Student: The target is IMPACT family member yigZ from Salmonella enterica: MNQALRQLATQRKTPLTEYTLQCEYGQLAGIEALLGQFAGKIVSSDYQASVRLRVALPFAHVNVFSTKLADFSRGSLQLLAIEE

The starting nanobody is: QVQLQESGGGLVQAGGSLRLSCAASERPERVLSMGWFRQGPGKEREFAAAINWAGGNTYYADSVKGRFTISRDNDKNTVYLQMNSLKPDDTAVYYCAASRRFLIRGYYDESKYDYWGQGTQVTVSS

Modelled complex:
Amino acid sequence: MNQALRQLATQRKTPLTEYTLQCEYGQLAGIEALLGQFAGKIVSSDYQASVRLRVALPFAHVNVFSTKLADFSRGSLQLLAIEE
Amino acid sequence: QVQLQESGGGLVQAGGSLRLSCAASERPERVLSMGWFRQGPGKEREFAAAINWAGGNTYYADSVKGRFTISRDNDKNTVYLQMNSLKPDDTAVYYCAASRRFLIRGYYDESKYDYWGQGTQVTVSS
């Protein structure tokens, strides 16, 4: 009960939508910094030959974030909507 | 799965206009890019127009620039293709397509689109 009330009290004004992003290890710091500029965050990371990130950010920011992500990565990084 | 349903096709005289619609079964947050492709008689399917749901960036094939306008209504999960100054060469089956990717490059590439509608026929008579 108290945990549910705390969750409600800390609820964000703008809902976040989750996406996946495949990247190289050296791009992690830049991606995290860029997410922070757009009220986003890394939700989880899967470290293998490359890194698969689950990220969250407001839908209203997806366009500008994606544009800057493409600039940062010379077009190699793009958000992918989650299936299921 | 995302399902796409085109509508608005038909027969129109050269110089006329049509508006195509494509209703998507998912919210814009779950499908990031939409496009229209077309296949005329005896031709390969070709890119016509694309739009990103977030921000509404639009892209056009040279053959339709200035005549076709792609737009979206996020509340209705619907994309539109307004086709003006139609020519007989615009006769084709028009397919709506959707991508899970936010396409800034490769919007013209069929292989980047994950979901496809059944198509709607547009016939432009002279």

Tutor: The structures and binding effects we discuss are all computed predictions, not measurements.

Student: Numbering sequentially along each chain, the binder's Pro28 in CDR1 rests against the target's Phe59. Does Pro28 to Arg weaken binding?

Tutor: No, it is predicted to strengthen it, and this variant becomes the current lead. Arg28 makes no lasting contact, but the binder's Leu32 trades the target's Leu79 for Leu80 and Ala81, and its Arg101 also reaches Leu80. Removing the rigid proline may let the loop resettle.

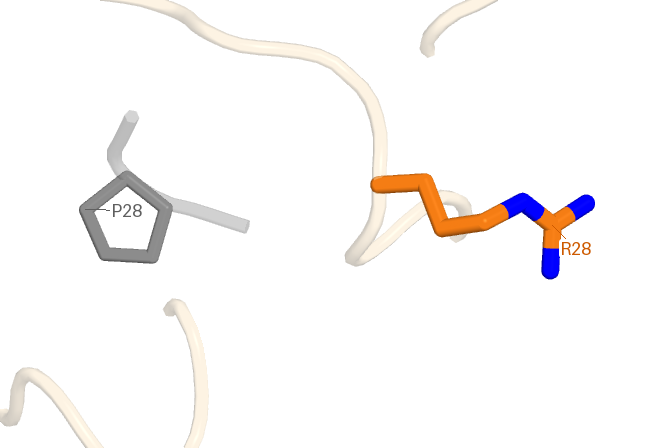
Pro28 to Arg, with the old side chain gray, the new one orange, and no target residue (otherwise blue) near enough to draw. Here and below, any dashes link polar atoms that lie close in one sampled model; the text follows the consensus of the predictions, so the two can differ.

Student: Arg105 in CDR3 forms a salt bridge with the target's Asp71 and touches Arg74 and Gly75. Would Arg105 to Asn help or hurt?

Tutor: Hurt, according to the prediction. Asn105 only grazes the target's Ala70 and Gln78. A short, neutral side chain probably cannot replace the charge pair.

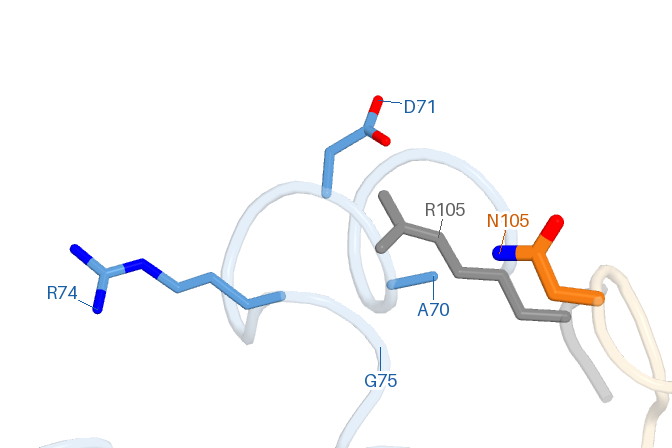
Arg105 to Asn, with target residues Ala70, Asp71, Arg74 and Gly75.

Student: The binder's Leu32 lies against the target's Tyr19, Leu80 and Ala81. How would you describe the impact of Leu32 to Phe together with Arg105 to Glu, at that salt bridge?

Tutor: Strongly negative, most likely, and no reliable bound structure emerges. Glutamate could repel the target's Asp71, or phenylalanine could be too bulky, but the pair cannot be disentangled.

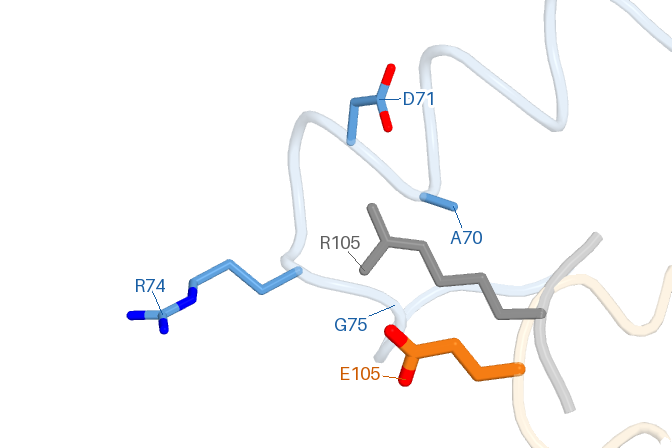
Arg105 to Glu, with target residues Ala70, Asp71, Arg74 and Gly75.

Student: Lys112 in CDR3 has no consistent contact with the target. Does Lys112 to Gln weaken binding?

Tutor: No, predicted binding looks unaffected. Gln112 just brushes the target's Gln78, so the charge here seems dispensable. The current lead stays.

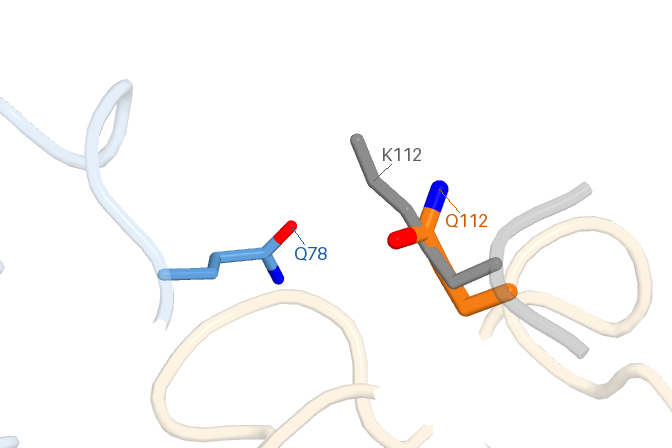
Lys112 to Gln, with the target's Gln78.

Student: Asn57 in CDR2 hydrogen-bonds to the target's Asn63. Phe102 in CDR3 contacts the target's Val62, Asn63 and Ser66, and its backbone pairs with Leu79. Would Asn57 to Trp plus Phe102 to Val help or hurt?

Tutor: Help, in the model, and both enter the current lead. Trp57 lies against the target's Asn63, which now hydrogen-bonds to the binder's Asn52. Val102 keeps the backbone bond and nestles against the target's Val62 and Leu79. Valine may suit that nonpolar spot, though neither substitution can take sole credit.

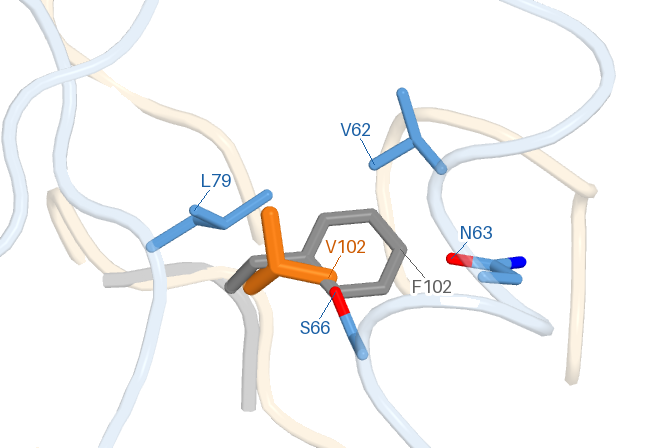
Phe102 to Val, with target residues Val62, Asn63, Ser66 and Leu79.

Student: Trp53 in CDR2 leans on the target's Phe59. How would you describe the impact of Trp53 to Ala?

Tutor: Negative, most likely. Ala53 hardly reaches that ring, suggesting that a methyl group offers too little surface to replace the aromatic contact.

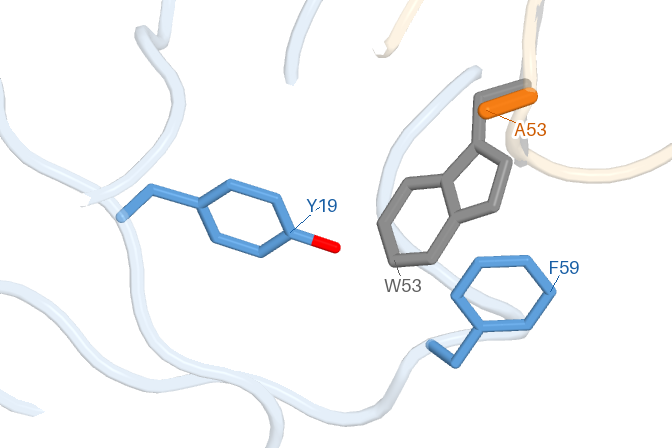
Trp53 to Ala, with target residues Tyr19 and Phe59.

Student: Does Val102 to Thr weaken binding, at the binder position touching the target's Val62 and Leu79?

Tutor: Yes, the predicted loss is large. The backbone bond to Leu79 survives, but both side-chain contacts go. Threonine has nearly valine's shape, so the likely problem is a hydroxyl in nonpolar surroundings.

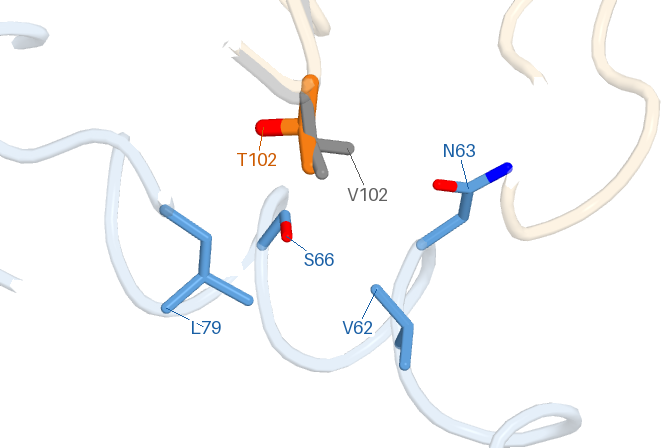
Val102 to Thr, with target residues Val62, Asn63, Ser66 and Leu79.

Student: Ile104 in CDR3 sits against Ser66 and Thr67 on the target's helix. Would Ile104 to Phe help or hurt, combined with Val102 to Ala beside the target's Val62 and Leu79?

Tutor: Hurt badly, the prediction says. Phe104 keeps the helix contacts and adds the target's Ala70, but Ala102 retains only its backbone bond, and the binder's Trp57 leaves Asn63. Lost packing at 102 would echo the threonine result, although Phe104 may share the blame.

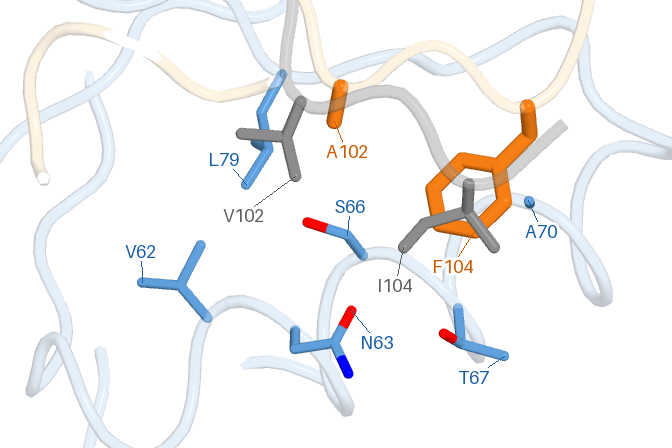
Val102 to Ala and Ile104 to Phe, with target residues including Val62, Ser66, Thr67, Ala70 and Leu79.

Student: How would you describe the impact of Ile104 to Gln alone, against the target's Ser66 and Thr67?

Tutor: Very negative, most likely. The complex cannot be modelled with confidence, leaving no contacts to interpret. Perhaps a long, flexible side chain fits poorly against this helix.

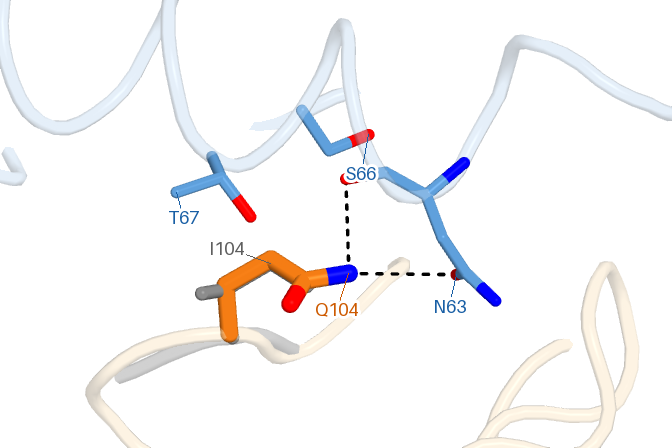
Ile104 to Gln, with target residues Asn63, Ser66 and Thr67.

Student: Gly55 in CDR2 only skims the target's Asn63. Does Gly55 to Tyr weaken binding?

Tutor: Yes, sharply, in the prediction. Tyr55 contacts the target's Ala60 and Asn63 and hydrogen-bonds to the Ala60 backbone, so the contacts don't explain the loss. The loop may need glycine's small size or backbone freedom.

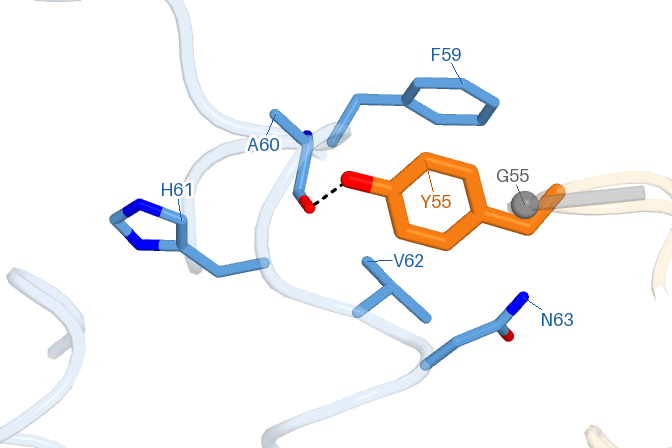
Gly55 to Tyr, with target residues Phe59 through Asn63.

Student: Arg100 in CDR3 packs against the target's Glu83 and forms a salt bridge with it, while both its backbone and side chain hydrogen-bond to the Ala81 backbone. Would Arg100 to Ala help or hurt?

Tutor: It is expected to hurt. Only the bond between backbones remains, which suggests the arginine side chain adds a grip of its own.

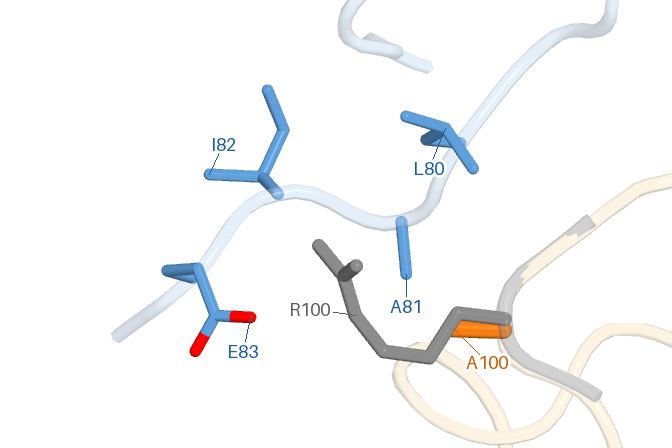
Arg100 to Ala, with target residues Leu80 through Glu83.

Student: How would you describe the impact of Arg100 to Ser, facing the target's Ala81 and Glu83, along with Trp57 to Tyr, against its Asn63?

Tutor: Heavily negative, most likely. Tyr57 still touches Asn63, while Ser100 keeps only the backbone pairing with Ala81. The missing salt bridge probably contributes, but the smaller ring at 57 might too.

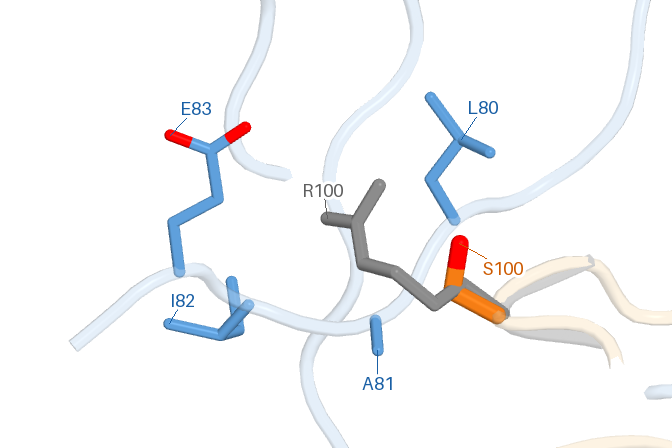
Arg100 to Ser, with target residues Leu80 through Glu83.

Student: Does Arg100 to Asn weaken binding at that same Ala81 and Glu83 site on the target?

Tutor: Yes, it is predicted to. Again only the backbone pairing persists, and the binder's Arg101 stops packing against the target's Gln78. Polarity without arginine's reach and charge seems insufficient.

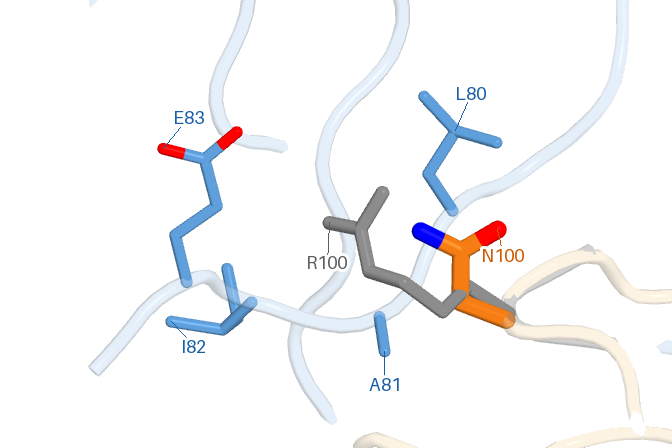
Arg100 to Asn, with target residues Leu80 through Glu83.

Student: Ser111 in CDR3 makes no regular target contact. Would Ser111 to Glu help or hurt?

Tutor: Neither, really, in the model. Glu111 also stays clear of the target, presumably leaving its charge in solvent. It isn't carried forward.

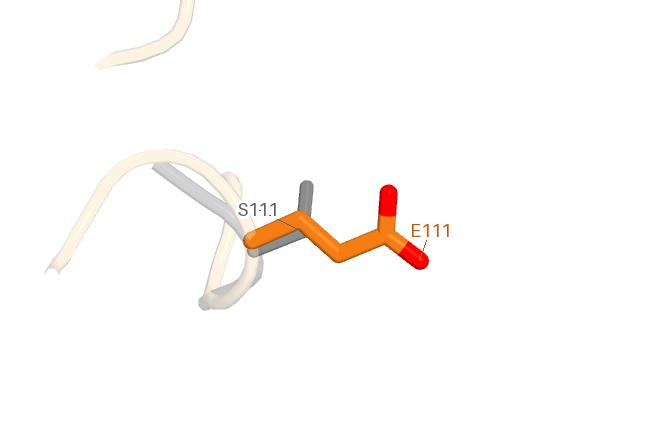
Ser111 to Glu, with no target residue near enough to draw.

Student: How would you describe the impact of Ile104 to Thr, where the binder meets the target's Ser66 and Thr67?

Tutor: Positive, most likely, and this becomes the current lead. Thr104 contacts the target's Asn63 and Thr67 and hydrogen-bonds to both the side chain and backbone of Thr67. The binder's Trp57 also gains the target's Val64, and Val102 gains Ser66. Unlike glutamine, threonine keeps isoleucine's branching near the backbone, which may hold its polar group in the right place.

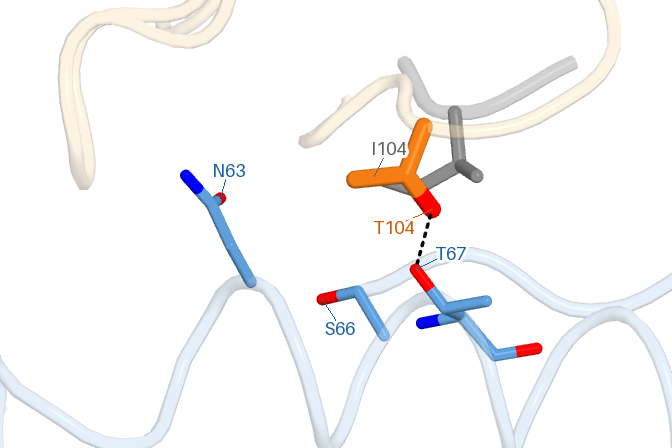
Ile104 to Thr, with target residues Asn63, Ser66 and Thr67.

Student: Arg101 in CDR3 hydrogen-bonds to the target's Gln78 and lies along Gln78 and Leu80. Does Arg101 to Asn weaken binding?

Tutor: Yes, the computed drop is steep. Asn101 still touches Gln78 but loses the hydrogen bond and Leu80, which the binder's Arg100 now contacts. Asparagine is probably too short to serve both target residues.

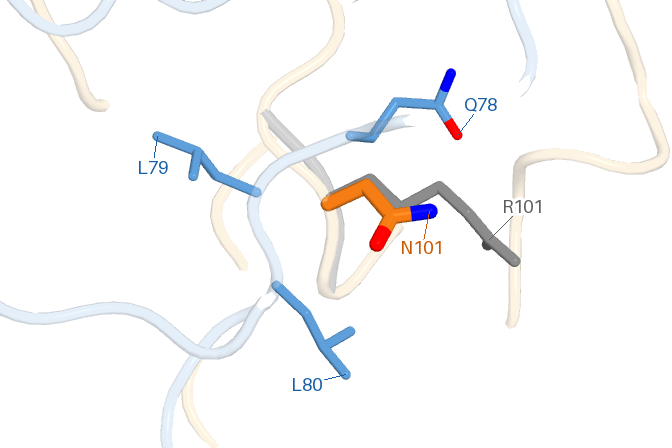
Arg101 to Asn, with target residues Gln78, Leu79 and Leu80.

Student: The binder's Arg100 holds the target's Ala81 and Glu83, and its Lys112 now grazes Gly75 and Gln78. Would Arg100 to Lys with Lys112 to Thr help or hurt?

Tutor: Hurt a great deal, by prediction. Lys100 keeps only the backbone pairing despite its charge, Thr112 brushes the target's Gln78, and the binder's Thr104 loses its hydrogen bonds to Thr67. I suspect lysine cannot mimic arginine's broad hydrogen-bonding tip, but Thr112 isn't ruled out.

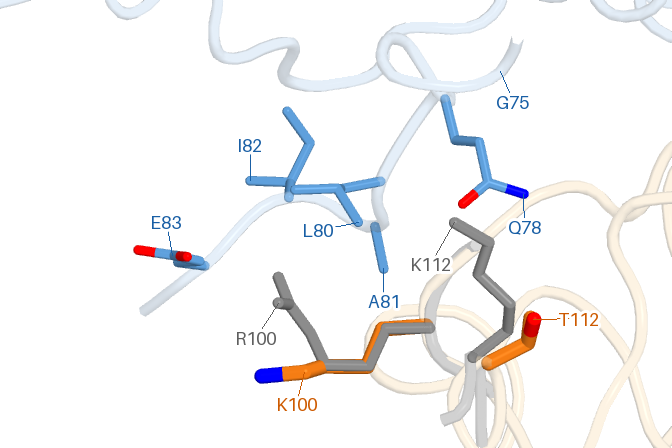
Arg100 to Lys and Lys112 to Thr, with target residues including Gly75, Gln78, Ala81 and Glu83.

Student: How would you describe the impact of Lys112 to Leu alone, at the fringe of the target's Gly75 and Gln78?

Tutor: Negligible, most likely, so the current lead stands. Leu112 scarcely meets Gln78. As with glutamine, the position seems too peripheral to matter.

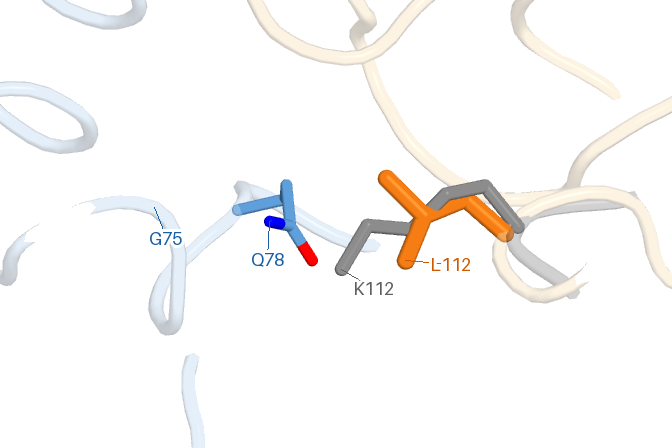
Lys112 to Leu, with target residues Gly75 and Gln78.

Student: Asn52 in CDR2 hydrogen-bonds to the target's Asn63. Does Asn52 to Arg weaken binding?

Tutor: Yes, it is expected to weaken it greatly. Arg52 lies against the target's Asn63 and hydrogen-bonds to its backbone and to Thr67, while the binder's Thr104 loses its hold on both residues. The long arginine may compete with Thr104 for the same patch.

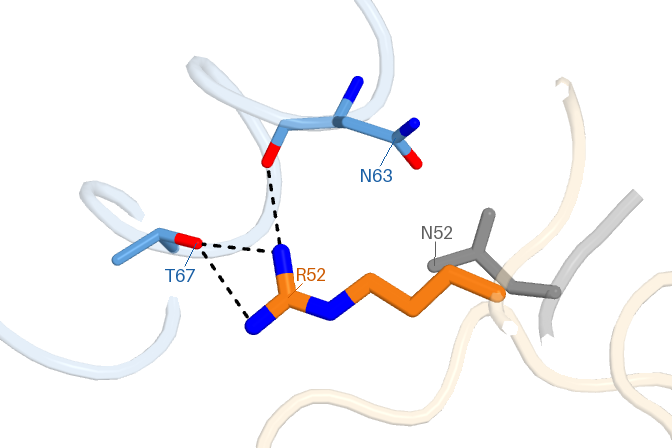
Asn52 to Arg, with target residues Asn63 and Thr67.

Student: Which design comes out best overall?

Tutor: The one carrying Pro28 to Arg, Asn57 to Trp, Phe102 to Val and Ile104 to Thr. It is predicted to bind far better than the start, with a confidently modelled interface: QVQLQESGGGLVQAGGSLRLSCAASERRERVLSMGWFRQGPGKEREFAAAINWAGGWTYYADSVKGRFTISRDNDKNTVYLQMNSLKPDDTAVYYCAASRRVLTRGYYDESKYDYWGQGTQVTVSS

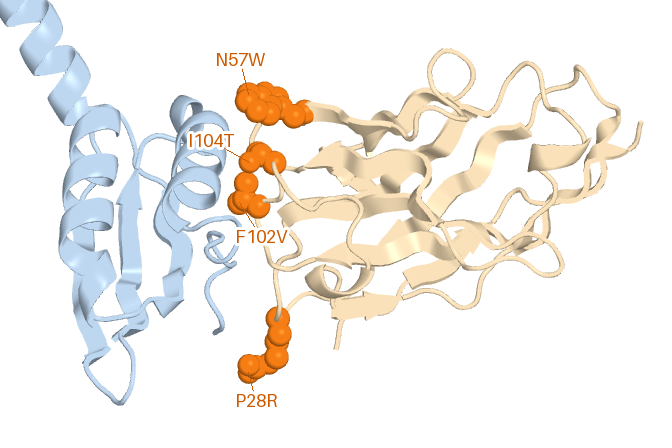
The final complex, with the target pale blue, the binder pale orange and the substituted side chains as orange spheres.

Student: What does this target want from a binder?

Tutor: The predictions favor a CDR3 that pairs its backbone with the target's Leu79 and Ala81 and adds well-matched side chains. They favor arginine at binder position 100 for the target's Glu83, at 101 for Gln78 and Leu80, and at 105 for Asp71. Position 102 suits a nonpolar residue such as valine against Val62 and Leu79, and 104 suits a compact threonine bonding to Thr67.

Around that core, the favored binder has a small Asn52 bonding to the target's Asn63, tryptophan at 53 and glycine at 55. Its Trp57 covers the target's Asn63 and Val64, and its Leu32 meets Tyr19 and Ala81, though neither was tested alone. Arginine is preferred to proline at 28, apparently indirectly, while 111 and 112 look tolerant.

The predictions argue against shortening the three CDR3 arginines, a hydroxyl at 102, glutamine at 104, and bulk at 52 or 55, even where a larger side chain makes new contacts.